Researcher: How does a nanobody grip a surface where greasy leucines lie among charged glutamates and small hydroxyl groups? That is the problem on the largely helical face of this bacterial HTH iclR-type domain-containing protein.

The target sequence is: MPLLDQKKNKSFLLVLNQLKQIDPEFPIQYAICLAEIAECEGCSLTDLSEKTGLALSTVSRIVGALSNYRQKGEAYGLVDMRVSETERRKKELFLTEKGLHTLTKILSSFE

The starting nanobody is: QVQLQESGGGLVQPGGSLRLSCAASGTSSQSYILGWYRQAPGKERELVASITKGGTTVYAESVEGRFTISRDNVKNTLYLQMNSLKPEDTAMYYCRDFFTGSWGQGTQVTVSS

The two are predicted to dock like this:
Amino acid sequence: MPLLDQKKNKSFLLVLNQLKQIDPEFPIQYAICLAEIAECEGCSLTDLSEKTGLALSTVSRIVGALSNYRQKGEAYGLVDMRVSETERRKKELFLTEKGLHTLTKILSSFE
Amino acid sequence: QVQLQESGGGLVQPGGSLRLSCAASGTSSQSYILGWYRQAPGKERELVASITKGGTTVYAESVEGRFTISRDNVKNTLYLQMNSLKPEDTAMYYCRDFFTGSWGQGTQVTVSS
Repeated sequence: MPLLDQKKNKSFLLVLNQLKQIDPEFPIQYAICLAEIAECEGCSLTDLSEKTGLALSTVSRIVGALSNYRQKGEAYGLVDMRVSETERRKKELFLTEKGLHTLTKILSSFE
Repeated sequence: QVQLQESGGGLVQPGGSLRLSCAASGTSSQSYILGWYRQAPGKERELVASITKGGTTVYAESVEGRFTISRDNVKNTLYLQMNSLKPEDTAMYYCRDFFTGSWGQGTQVTVSS
């Protein structure tokens, strides 16, 4: 009879609790976008749209909420949009210090 | 998979400095978030500092202002400059790649008079 891997299940629960610490109702697509940005700092909104399979308008709204443009409630402050040094119309996505701190706690739950 | 090799540990007097290095090899182009942890005898491993490929950094409160994390993205090498060392900084220091979850073997730092 296979036994539940209690260590892996505990890690899963810890990750979920860390997401809940951001916001009790933190949307899963926001978590997905946060993780994708961490793996591709410097990517554009278009790049994020391609990586997630979400419409550009959807990722733009999510990144706004993750940064400083949430119209309802406080913005999360986990992501920063920076204007490209080489392409003035291009916005590049980075983690803030708060974003890195948050993600580092989440990723530490896997050990 | 990523292999991580720490170096630069040693014995130093209080107030002294050390510079730790961690060379990452293998699929190193995937090392987006790197960090240093430490573990003192009888204690749990704790995060010391982390850094993104883009240069954003975070420090544990106990080391802020004294330690500086940095990285060389070309060499895929992680550094920790430790200044104003205290006996409570004595620990095994580990490099971690947060993308793969990989750990290095560790390098011992001992701060005593």

Numbering runs sequentially along each chain, not by an antibody scheme.

Modeller: All the structures and binding changes here come from computation, not experiment. At the start, the binder's Ile33, Val58 and Phe98 lie along the target helix bearing Leu100, Thr104 and Leu107. Binder Tyr32 and Phe99 meet target Glu39, while binder Thr52 and Tyr37 hydrogen-bond to target Glu41 and Ser108, respectively.

Researcher: What does Gly54Ala do in the binder's CDR2?

Modeller: It gives a predicted gain. The backbone hydrogen bond to target Glu41 survives, and the new methyl group rests against Glu41 and the strand residue Phe94, probably filling space that glycine leaves empty. This mutant becomes the working design.

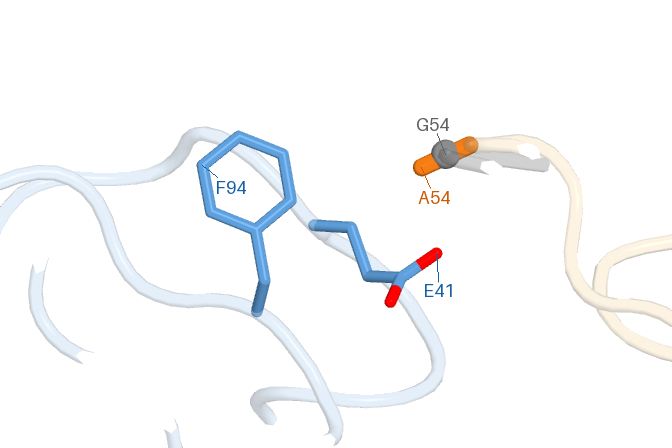
Gly54Ala beside target Glu41 and Phe94, with the old side chain gray, the new one orange and target residues blue. Throughout, dashed lines are the polar contacts of just the one model drawn; the text counts only contacts that most of the models share.

Researcher: And Arg96Leu, in CDR3?

Modeller: That is predicted to be neutral. Arginine hydrogen-bonds to the backbone of target Phe110, whereas leucine makes no lasting contact, so the bond seems to contribute little. The working design keeps Arg96.

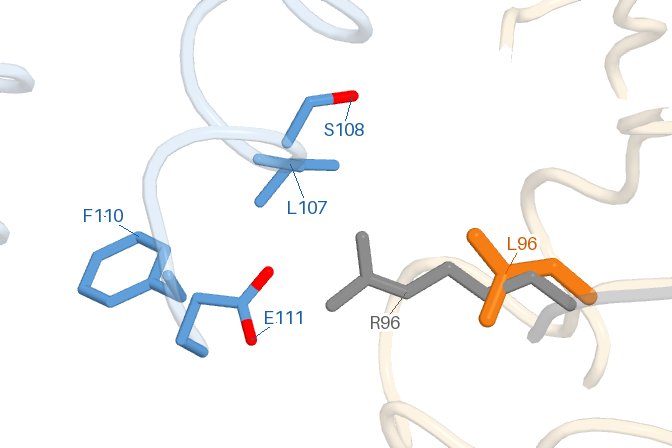
Arg96Leu with target Leu107, Ser108, Phe110 and Glu111.

Researcher: What about Tyr32Phe in CDR1?

Modeller: No real change is predicted. Removing the hydroxyl removes a hydrogen bond to the backbone of target Glu39, but the ring still lies against that residue. This bond also looks dispensable, and Tyr32 stays.

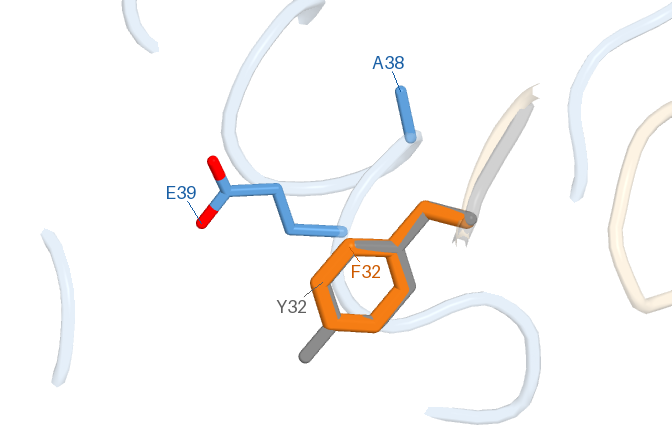
Tyr32Phe near target Ala38 and Glu39.

Researcher: How does Ser50Thr fare in CDR2?

Modeller: Binding is expected to stay about the same. Serine only grazes target Leu100 and Thr104, while threonine settles against Leu100. The extra methyl is apparently tolerated without adding much, so the substitution is not kept.

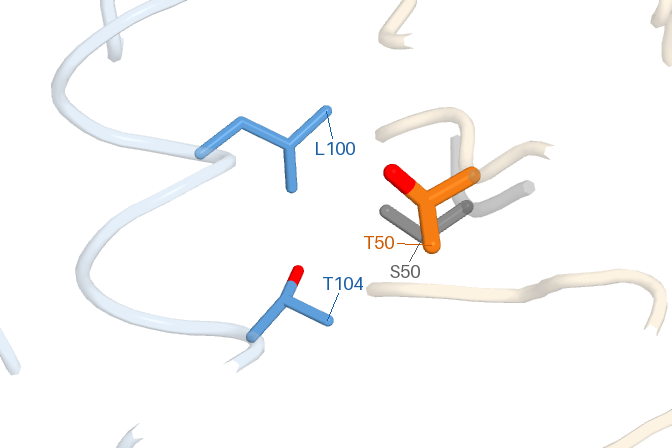
Ser50Thr facing target Leu100 and Thr104.

Researcher: What happens with Phe98His in CDR3?

Modeller: There is a predicted loss. Phenylalanine covers target Thr104 and Leu107, but histidine retains only Leu107. A smaller, more polar ring is probably a poorer partner for this mostly nonpolar stretch of helix. Phe98 stays.

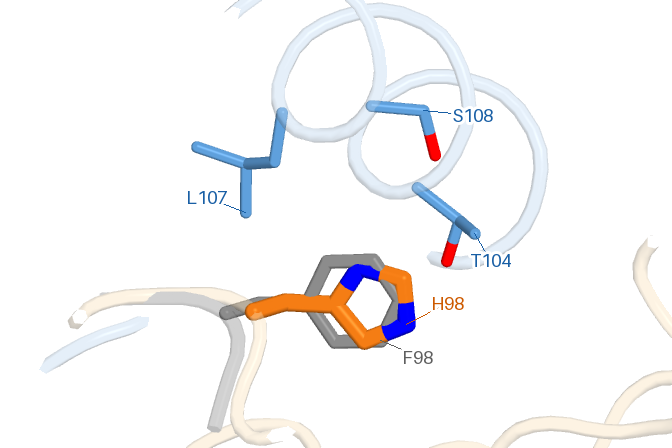
Phe98His with target Thr104, Leu107 and Ser108.

Researcher: And Phe98Arg?

Modeller: It is predicted to be strongly deleterious. The mutant has no reliable bound arrangement, so its contacts cannot be read. Putting a charge where the ring covers target Thr104 and Leu107 is plausibly costly, and the working design is unchanged.

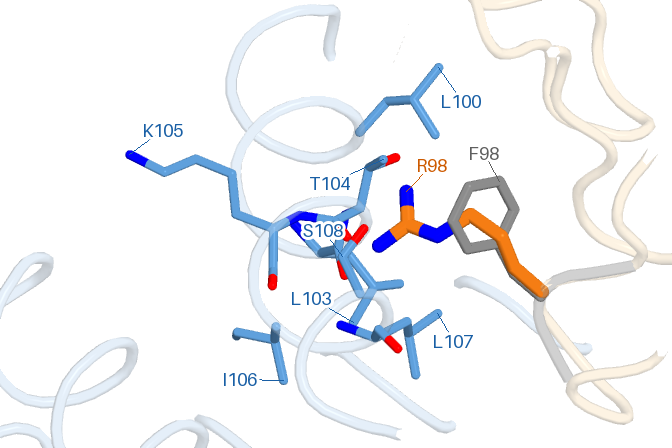
Phe98Arg laid onto the earlier design's pose, beside the target stretch from Leu100 to Ser108.

Researcher: What of Phe98Leu?

Modeller: This mutant is expected to be a stronger binder. Leucine touches the same target residues as phenylalanine, Thr104 and Leu107, so the contacts alone do not explain it. A branched aliphatic chain may fit the helix better than a flat ring. Leu98 joins Ala54 in the working design.

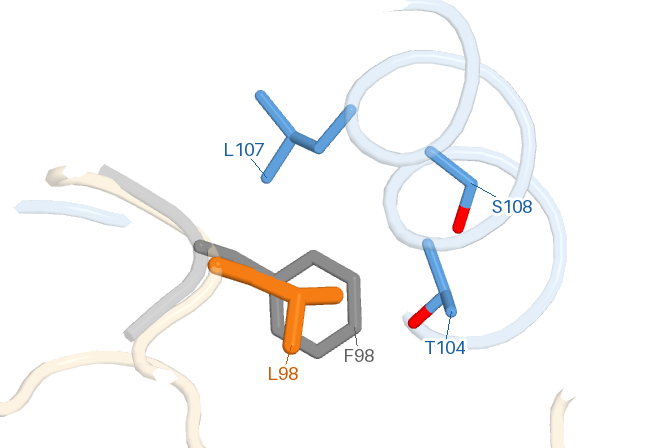
Phe98Leu against target Thr104, Leu107 and Ser108.

Researcher: What does the pair Thr52Ile/Arg96Tyr do?

Modeller: It brings a large predicted loss, with no dependable model of the complex. Isoleucine lacks the hydroxyl that Thr52 offers target Glu41, and tyrosine puts a rigid ring where Arg96 reaches the Phe110 backbone. This mutant cannot tell us which matters, and neither is adopted.

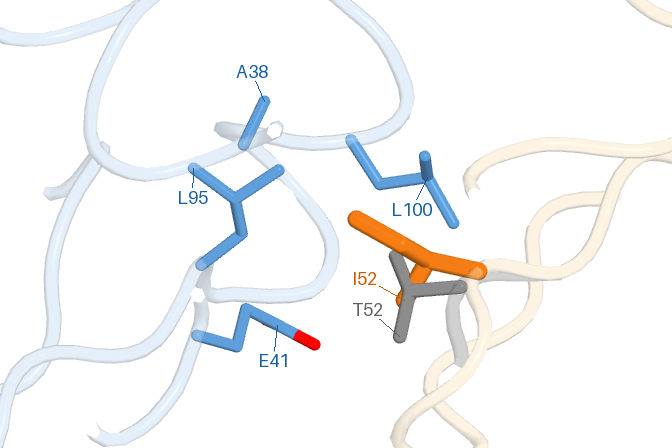
The Thr52Ile substitution near target Ala38, Glu41, Leu95 and Leu100.

Researcher: How about Leu98Val?

Modeller: That is predicted to be deleterious. Valine still meets target Thr104 and Leu107, though elsewhere binder Val58 loses touch with target Glu97. Being nonpolar is seemingly not enough, and the shorter side chain may fill the space less well. Leu98 remains.

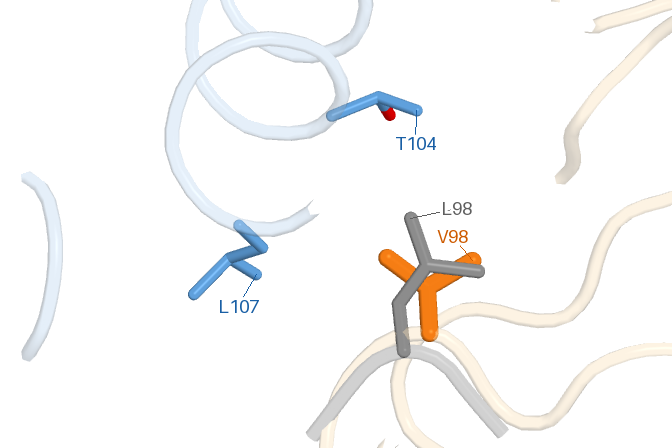
Leu98Val with target Thr104 and Leu107.

Researcher: And Arg96Tyr alone?

Modeller: A much weaker binder is expected. The bond to the target's Phe110 backbone disappears, and tyrosine merely brushes Leu107, Ser108 and Phe110. Leucine gives up that bond without a predicted penalty, so the bulky ring is the likelier problem. It could also account for the Thr52Ile/Arg96Tyr result, leaving Ile52 unjudged. We keep Arg96.

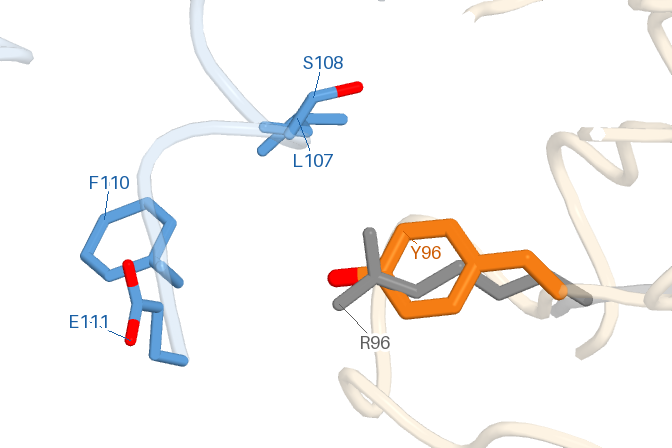
Arg96Tyr beside target Leu107, Ser108, Phe110 and Glu111.

Researcher: What comes of Tyr32Asn/Phe99Ile, in CDR1 and CDR3?

Modeller: Together they are predicted to be beneficial. Tyr32 lies against target Glu39, whereas Asn32 hydrogen-bonds to the Ala38 backbone and touches Glu41. Ile99 keeps phenylalanine's contacts with target Ala38 and Glu39 but gives up Leu107.

Elsewhere, binder Tyr37 gains packing against target Ser108, Ala54 loses its bond and packing with Glu41, and Thr56 loses its bond to the Leu95 backbone. The smaller side chains may let the binder settle differently, though neither can be credited alone. Both enter the working design.

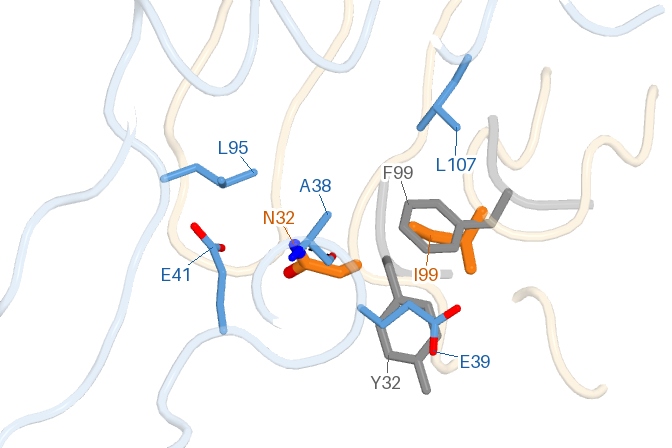
Tyr32Asn/Phe99Ile among target Ala38, Glu39, Glu41, Leu95 and Leu107.

Researcher: What if position 54 now reverts, with Ala54Gly?

Modeller: The result is a predicted loss. Glycine regains the backbone bond to target Glu41, and binder Thr56 regains its bond to Leu95, but the contact with Phe94 goes. That suggests covering Phe94, or having a less flexible loop, is worth more than those bonds. Ala54 stays.

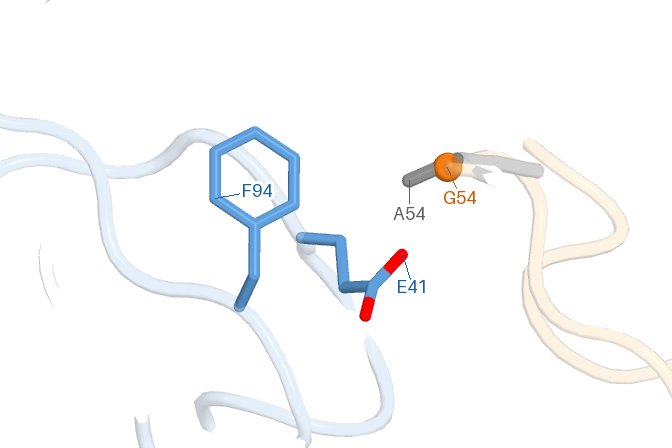
Ala54Gly next to target Glu41 and Phe94.

Researcher: What about Thr57Trp/Arg96Met?

Modeller: The pair is expected to make a weaker binder. In CDR2, tryptophan only skims target Glu97 and Leu100, as threonine does, so its bulk buys no new packing. Methionine drops the bond to Phe110 and finds no stable partner. The cost cannot be assigned to either, and neither is kept.

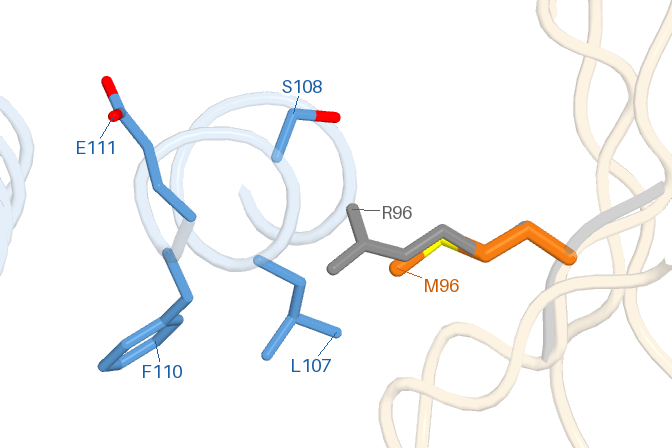
The Arg96Met substitution with target Leu107, Ser108, Phe110 and Glu111.

Researcher: And Ile33Leu/Lys53Ile, in CDR1 and CDR2?

Modeller: They are predicted to be deleterious together. Position 33 still contacts target Leu100, and position 53 still hardly reaches Glu41. Binder Asn32 trades its Glu41 contact for a bond to the Glu39 backbone, while Ala54 and Arg96 gain bonds to target Glu41 and Leu107, respectively. These shifts do not clearly explain the result. The working design stands.

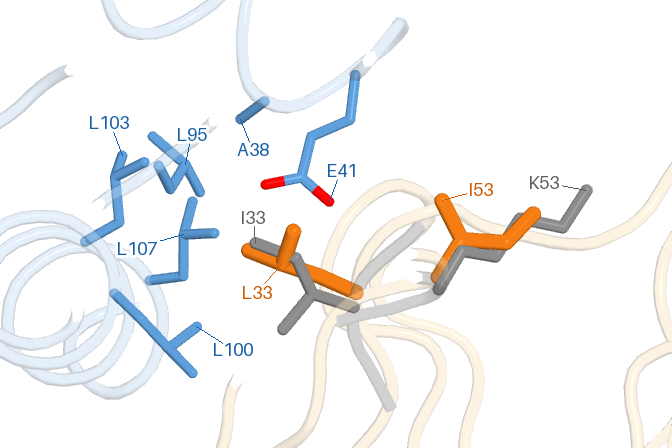
Ile33Leu/Lys53Ile with target residues including Glu41, Leu100 and Leu103.

Researcher: How does Val58Leu do in CDR2?

Modeller: It carries a predicted loss. Valine sits against target Glu97, Leu100 and His101. Leucine keeps the latter two but exchanges Glu97 for Thr104, and binder Ala54 recovers its bond to Glu41. The compact valine probably fits this part of the helix better, and it stays.

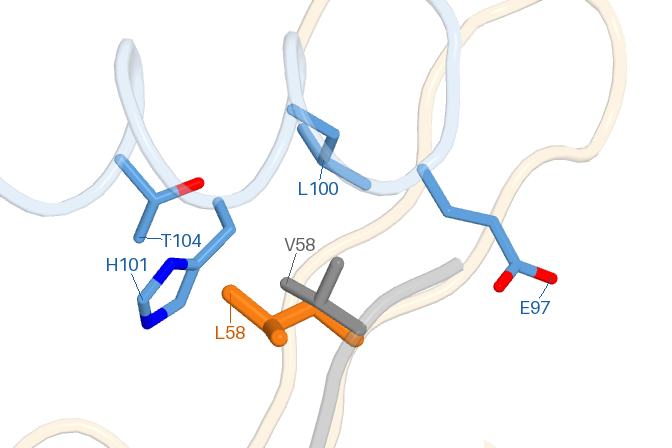
Val58Leu along target Glu97, Leu100, His101 and Thr104.

Researcher: What does Ala54Asn change?

Modeller: Little, as it is predicted to be neutral. Asparagine leans on target Phe94 just as alanine does, which fits the idea that having a side chain here matters more than its polarity. Ala54 is retained.

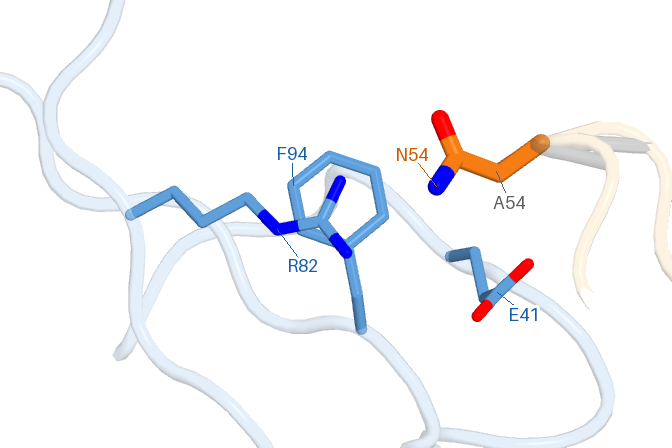
Ala54Asn near target Glu41, Arg82 and Phe94.

Researcher: And Ser50Asn?

Modeller: A large loss is predicted. In the current working design, Ser50 hydrogen-bonds to target Thr104. Asparagine keeps that bond and adds contact with Leu100, but binder Tyr37 loses its bond to Ser108. Binder Asn32 moves from Ala38 and Glu41 to the Glu39 backbone, while Ala54 and Thr56 regain their bonds. Since threonine is tolerated in the earlier design, the longer polar amide may be crowding Leu100 and shifting the interface. Ser50 stays.

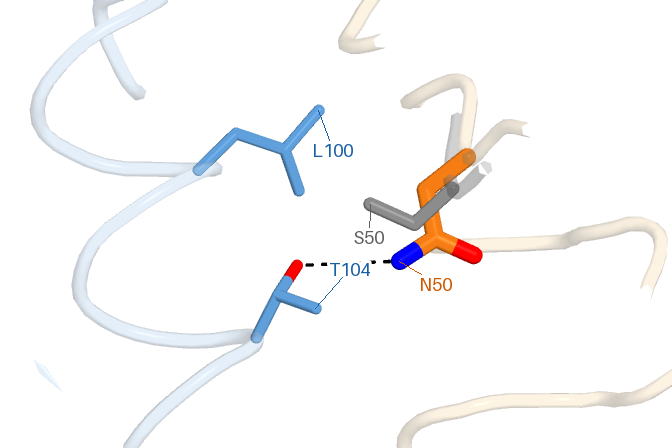
Ser50Asn with target Leu100 and Thr104.

Researcher: What about Thr52Tyr?

Modeller: It is expected to be a weaker binder. Tyrosine keeps contact with target Glu41 and Leu100, reaches Phe94 and Leu95, and bonds to the Leu95 backbone. Binder Asn32 and Ala54 also gain bonds, to Glu39 and Glu41. Yet threonine's own bond to Glu41 is lost, and the broader contact apparently does not make up for that or for the added bulk. Thr52 remains.

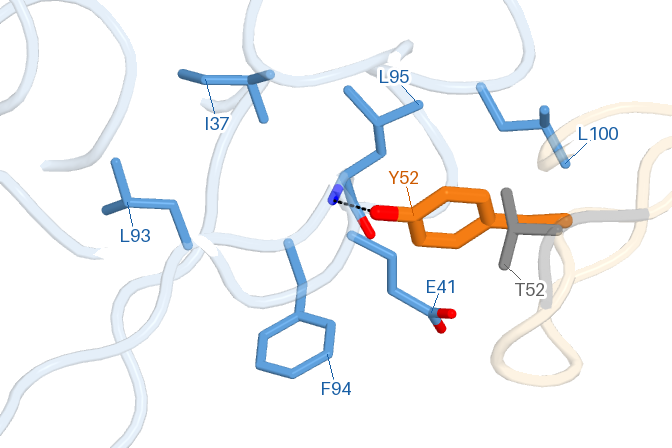
Thr52Tyr among target residues including Glu41, Phe94, Leu95 and Leu100.

Researcher: Which design comes out best overall?

Modeller: Tyr32Asn/Gly54Ala/Phe98Leu/Phe99Ile, which has a confidently modelled interface and is expected to be a much stronger binder than the starting nanobody.

Its sequence is: QVQLQESGGGLVQPGGSLRLSCAASGTSSQSNILGWYRQAPGKERELVASITKAGTTVYAESVEGRFTISRDNVKNTLYLQMNSLKPEDTAMYYCRDLITGSWGQGTQVTVSS

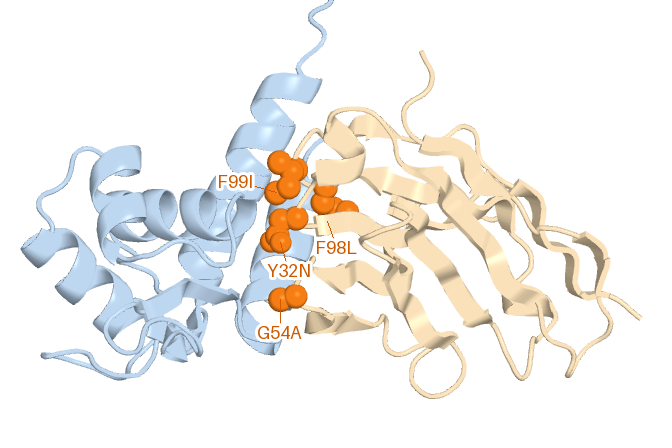
The final complex, with the target pale blue, the binder pale orange and the side chains that differ from the start as orange spheres.

Researcher: So what does this target want from a binder?

Modeller: The predictions favor modestly sized nonpolar side chains along the target helix: binder Leu98 against Thr104 and Leu107, Val58 against Glu97, Leu100 and His101, and Ile33 against Leu100. Position 54 does better with alanine, or about equally asparagine, reaching target Phe94 than with glycine. Binder Asn32 and Ile99 are favored as a pair around target Ala38, Glu39 and Glu41.

Small hydroxyl side chains suit binder positions 50 and 52, bonding to target Thr104 and Glu41, while framework Tyr37 bonds to Ser108. The predictions argue against histidine, arginine or valine at binder position 98, tyrosine at 52 or 96, asparagine at 50 and leucine at 58. They favor a close fit over added bulk or extra hydrogen bonds.